# A nanobody against ThiS, side chain by side chain

An aspartate sits in a loop of the bacterial sulfur carrier protein ThiS, between another aspartate and an arginine. What should a nanobody offer this charged spot and the surface around it?

The target: MARLSLTINGEAHSLELETPHVESLLVALDIPSQKGVAVAVDDRVVPRSQWASTPISNGQHIEIIRATQGG

The starting nanobody, our first lead: QVQLQESGGGLVQAGGSLRLSCAVSGSGVIILDMDWYRQAPGKQRELVASLLRGGSTEYADSVKGRFTITRDNAKNTVYLQMNSLKPEDTAVYYCHAEALARADLDLFLHYWGQGTQVTVSS

Predicted starting complex, target first:
Amino acid sequence: MARLSLTINGEAHSLELETPHVESLLVALDIPSQKGVAVAVDDRVVPRSQWASTPISNGQHIEIIRATQGG
Amino acid sequence: QVQLQESGGGLVQAGGSLRLSCAVSGSGVIILDMDWYRQAPGKQRELVASLLRGGSTEYADSVKGRFTITRDNAKNTVYLQMNSLKPEDTAVYYCHAEALARADLDLFLHYWGQGTQVTVSS
């Protein structure tokens, strides 16, 4: 278990994750892994195929992007 | 579809300045990064500057401290301010965008402008 302090969509979060990767973060936030979601870590979008292997660290900025999000 | 149109190129003496513009038009995408590339005759196209979706910037070592990439969201336009220009900056400069299709966020799209010539005389 790893406790991480992150900024997610501009708001501070403190979370405990089994593995500190993008996929585990999305599970912890109860975000469905549907085609309508994209994720950026520190301003770079992480492709869905890389979510399980992309590490996250304390202090990083995460953006959850939805298809219906305004431009 | 998205279209990119560069402007602002020209002939300038060494030590001078130019500002390139890239007007972005179209719909159906979420813009991620906006970049400037350049290609000198006989050389490969090289990344010059990037403006990431979150506002972070990155520059090639050869232009750091001299070039600045910015965006005006009201005008939907990206700029490259080029100061202290050198003859080795002579190239065609291309605007590039990486985007996600709104219909499929797993689909990465790439758009290129037609380029604008910058010529720096000694």

Every structure and every shift in binding here comes from computation, and none has been checked by experiment. Numbering runs sequentially along each chain, not by an antibody scheme. All changes are in the nanobody.

## CDR2 and the charged loop

Glu58 forms a salt bridge with the target's Arg44. Does threonine in place of Glu58 compromise binding? Yes, predicted binding suffers. The mutant has no reliable pose, but a short, neutral side chain presumably gives up the charge pairing.

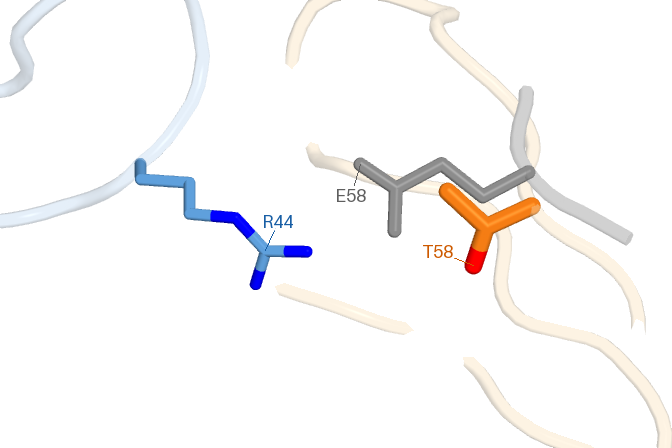
Threonine (orange) in place of Glu58 (gray), with the target's Arg44 (blue). Only one of the repeated predictions is pictured each time, with dashes for its possible hydrogen bonds; the text counts only contacts that most of the models share.

Ser56 hydrogen-bonds to the target's Asp43 through backbone and side chain. What should we expect from leucine in place of Ser56? Binding is likely impaired relative to the current lead. No clear pose emerges, though the missing hydroxyl is a plausible cause.

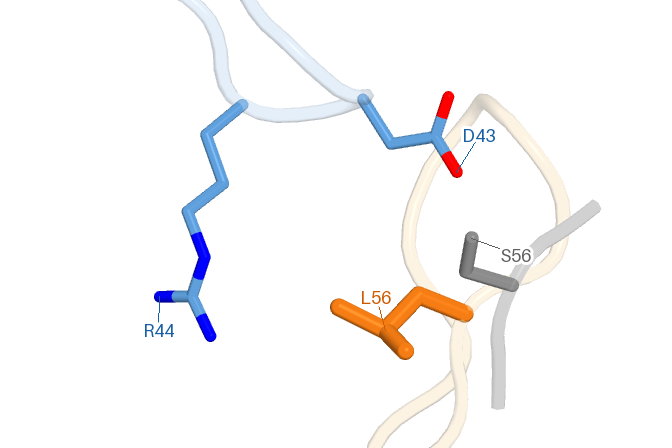
Leucine in place of Ser56, with the target's Asp43 and Arg44.

## CDR3 and the neighboring loops

Asp33 grazes the target's Asp43 and Arg44, while Leu105 rests against its Gly36, Val37, Ala38, Arg66 and Ala67. With glutamate in place of Asp33 and proline in place of Leu105, does binding drop? Yes, it is predicted to drop. The new contacts are uncertain, and although leucine has more to lose, this pair cannot separate the changes.

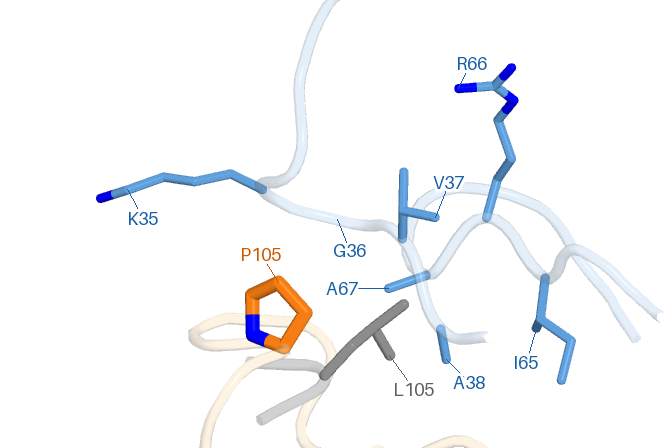
Proline in place of Leu105, with the target's Lys35 to Ala38 and Ile65 to Ala67.

Does asparagine in place of Leu105, on that same patch, compromise binding? Yes, computed binding weakens, with no dependable pose. Asparagine is close to leucine in size but polar, so it probably suits the largely nonpolar patch poorly.

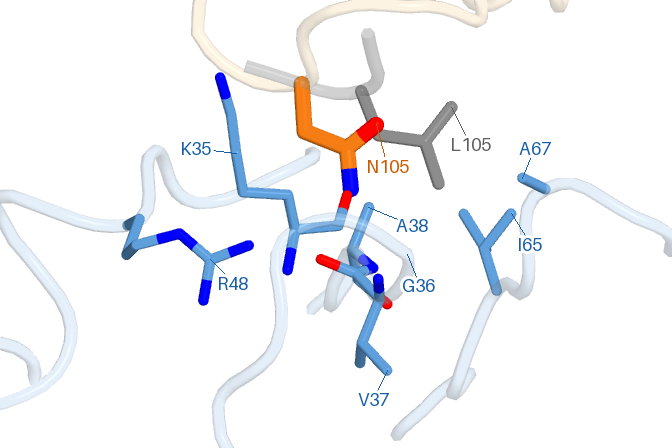
Asparagine in place of Leu105, laid onto the lead's pose near the target's Val37, Ala38 and Ala67.

Gly54 only brushes the target's Asp43, and Asp104 has no lasting target contact. What do we expect from arginine in place of Gly54 with asparagine in place of Asp104? Likely weaker binding than the current lead's. Added bulk or altered charge could be responsible, but there is no trustworthy pose to consult.

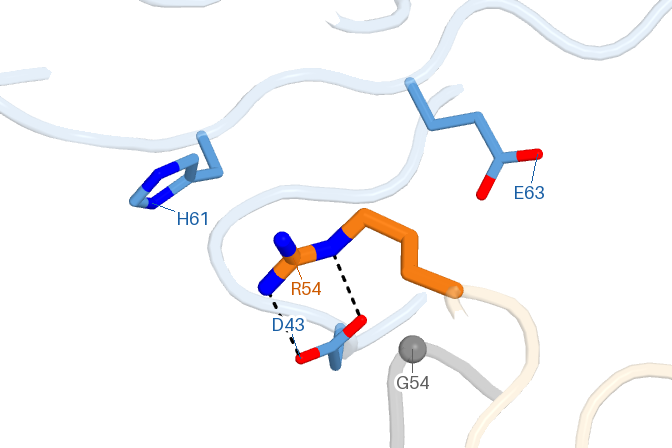
Arginine in place of Gly54, with the target's Asp43, His61 and Glu63.

Now take glutamate in place of Asp104 alone, lengthening that unengaged side chain. Does binding drop? Yes, in the prediction it does, and the pose is unresolved. The charge is unchanged, and the contacts do not explain the loss.

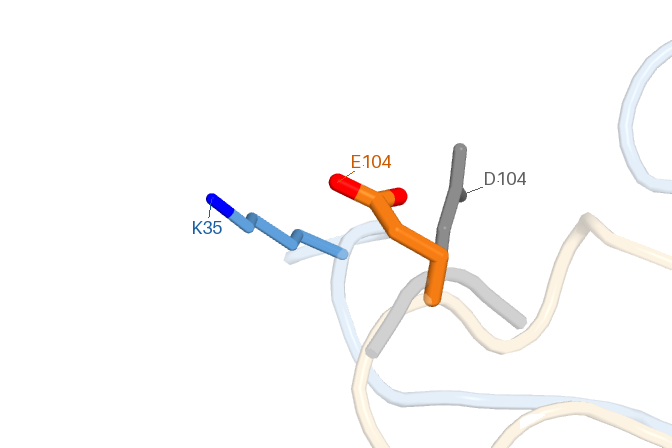
Glutamate in place of Asp104, with the target's Lys35.

## Packing across the three CDRs

Leu32, in CDR1, leans on the target's Val45. Does glutamate in place of Leu32 compromise binding? Yes, modelled binding is compromised. The mutant cannot be placed with confidence, but pressing a charge against valine probably costs hydration without supplying a partner.

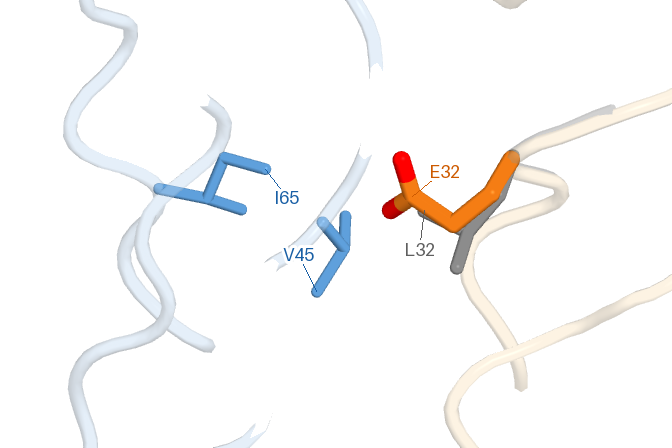
Glutamate in place of Leu32, laid onto the lead's pose near the target's Val45 and Ile65.

Leu52 lies against the target's Asp43 and Arg44, and Arg53 meets its Glu63 through packing and a salt bridge. How should tyrosine in place of Leu52 with glycine in place of Arg53 fare? Binding is likely impaired. With no firm pose, crowding by the ring and loss of the salt bridge both remain possible causes.

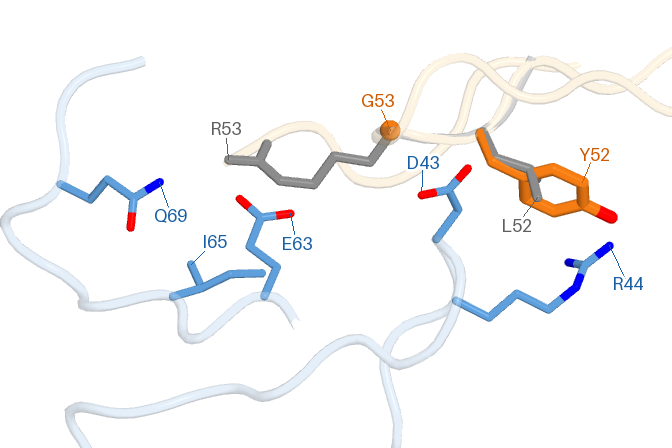
Tyrosine in place of Leu52 and glycine in place of Arg53, laid onto the lead's pose near the target's Asp43, Arg44 and Glu63.

Return to the leucine covering the target's Val37 and Ala67. With proline in place of Leu105 alone, does binding drop? Yes, predicted binding falls, so proline needs no help from position 33 to do harm. The pose is uncertain, but proline's ring probably shortens the reach and constrains the loop.

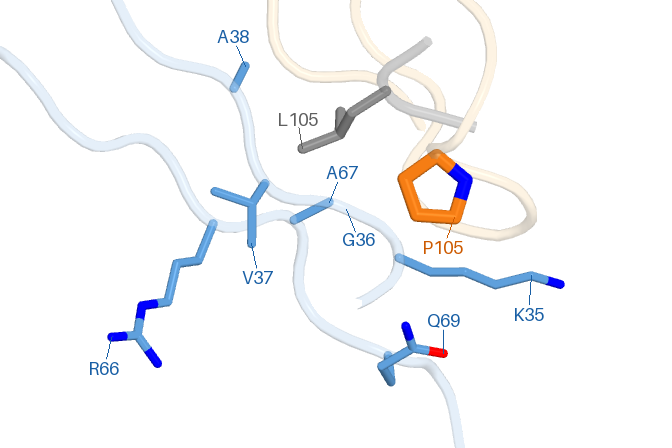
Proline in place of Leu105, with target residues including Val37, Ala38, Arg66 and Ala67.

Gly55 skims the target's Asp43, and Phe108 covers its Val45 and Pro47. Do threonine in place of Gly55 and serine in place of Phe108 compromise binding? Yes, binding is expected to weaken. No reliable pose results; lost aromatic packing is a reasonable guess, though the threonine may contribute.

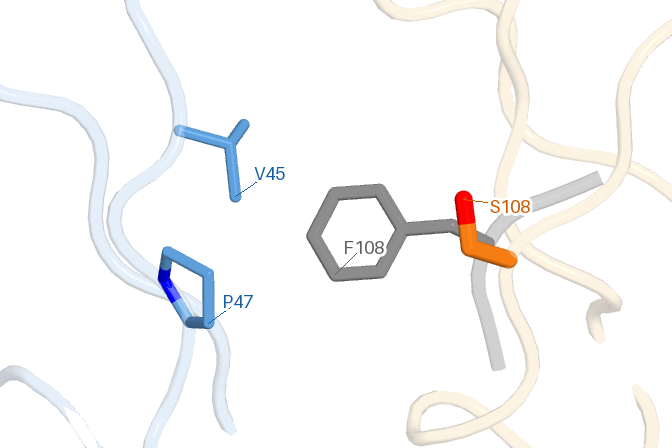
Serine in place of Phe108, laid onto the lead's pose near the target's Val45 and Pro47.

## The target's tail, strands and charged loop

Arg102 hydrogen-bonds to the target's backbone at Ala67 and Gln69, and Glu58 pairs with its Arg44. What follows from asparagine in place of Glu58 with tyrosine in place of Arg102? Likely poorer binding than the current lead's. The arrangement is unresolved, and either set of polar contacts may be the costly loss.

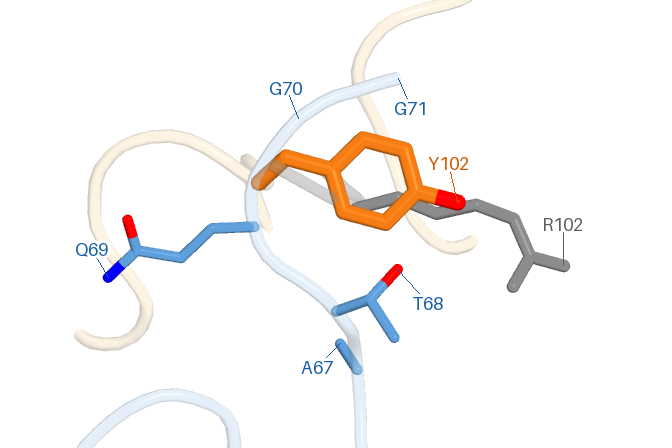
Tyrosine in place of Arg102, with the target's Ala67 to Gly71.

Recall that Leu32 touches the target's Val45 and Ser56 bonds to its Asp43. With isoleucine in place of Leu32 and threonine in place of Ser56, does binding drop? No, predicted binding climbs, and this mutant becomes the current lead. Ile32 still meets the valine, while Thr56 keeps the hydrogen bonds and adds packing against the aspartate. Threonine's extra methyl may explain the gain, but neither change is tested alone.

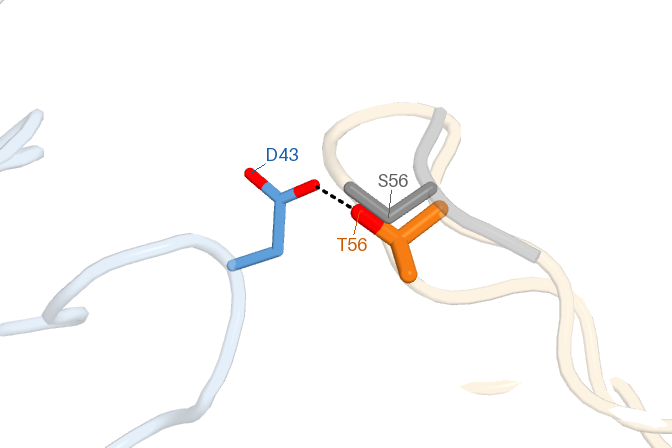
Threonine in place of Ser56, with the target's Asp43.

In this new lead, does tyrosine in place of Arg102, the partner of the target's tail backbone, compromise binding by itself? Yes, and the predicted loss is large. No convincing pose remains. Arginine's long reach and branched hydrogen-bond donors probably serve that backbone in a way tyrosine cannot.

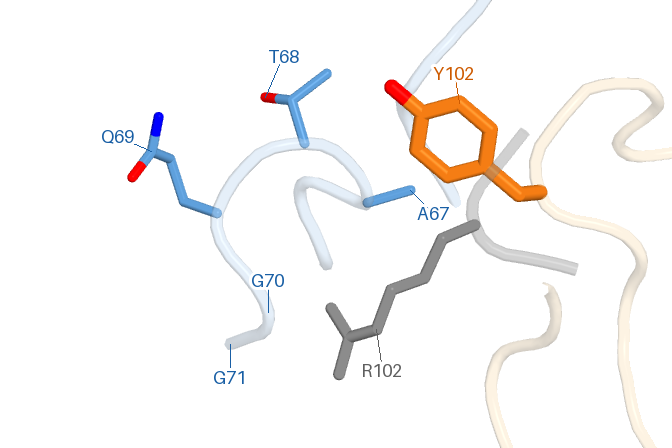
Tyrosine in place of Arg102, beside the target's Ala67, Thr68, Gln69, Gly70 and Gly71.

What about isoleucine in place of Leu105, on the patch around the target's Val37 and Ala67? Binding is likely far weaker than the current lead's, with no settled pose. These side chains are isomers, which suggests that shape matters here as well as nonpolar character.

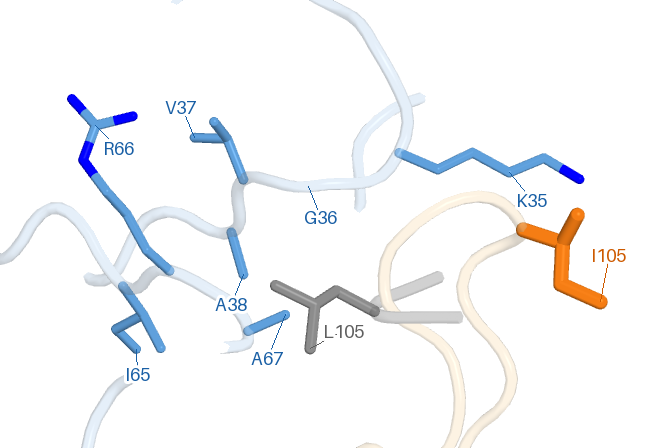
Isoleucine in place of Leu105, laid onto the lead's pose near the target's Val37, Ala38, Arg66 and Ala67.

Gly54 makes only glancing contact with the target's Asp43. With leucine in place of Gly54, does binding drop? No, it is predicted to rise, and the change joins the current lead. Leu54 nestles against the target's Asp43 and Glu63, and the backbones of Arg53, Leu54 and Gly55 now hydrogen-bond to that aspartate. The nanobody's Ile30 loses its contact with the target's Ile65, but a better-seated CDR2 apparently outweighs this.

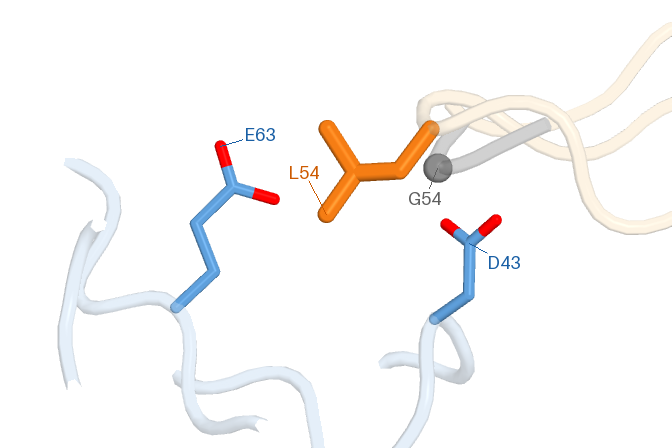
Leucine in place of Gly54, with the target's Asp43 and Glu63.

Asp33 has no consistent target contact in this lead. Does glycine in place of Asp33 compromise binding? It doesn't; computed binding strengthens, and the change is kept. Gly33 has no consistent contact either, so the contacts offer no explanation. Removing a negative charge near an acidic target loop is one possibility.

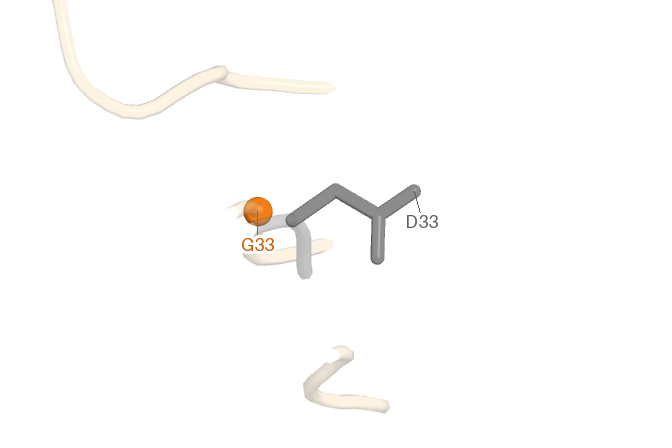
Glycine in place of Asp33, with no target residue close enough to draw.

## The whole interface

The best design carries Ile32, Gly33, Leu54 and Thr56. It is predicted to bind far better than the starting nanobody, with moderate confidence in the modelled interface.

Its sequence: QVQLQESGGGLVQAGGSLRLSCAVSGSGVIIIGMDWYRQAPGKQRELVASLLRLGTTEYADSVKGRFTITRDNAKNTVYLQMNSLKPEDTAVYYCHAEALARADLDLFLHYWGQGTQVTVSS

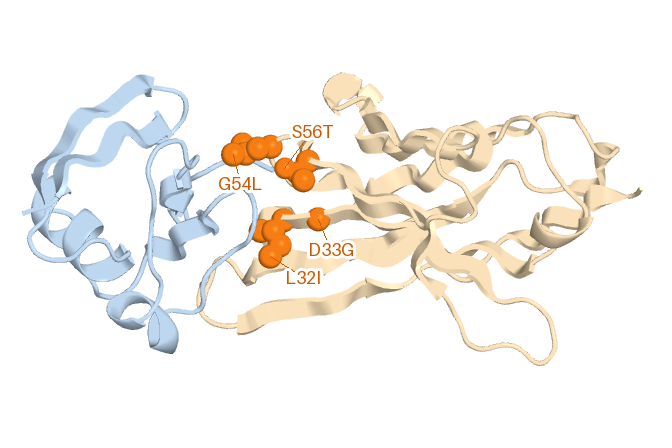
The final complex, with ThiS pale blue, the nanobody pale orange and the side chains that differ from the start as orange spheres.

So what does ThiS want from a binder? The predictions favor a CDR2 that surrounds the target's Asp43 with backbone hydrogen bonds, a hydroxyl at position 56 and leucine at 54, while Leu52 lies along the same loop and Arg53 pairs with the target's Glu63. They favor nonpolar cover for the target's Val45, supplied by Ile32, Leu100 and Phe108. CDR3 does best with arginine at 102 for the tail backbone and leucine at 105, and its Asp106, never varied, keeps a salt bridge with the target's Arg48.

The predictions also prefer glycine to aspartate at nanobody position 33, and glutamate to threonine at 58, although the Glu58 salt bridge is not among the final contacts. They argue against glutamate at 32 or 104, leucine at 56, tyrosine at 102, and proline, asparagine or even isoleucine at 105.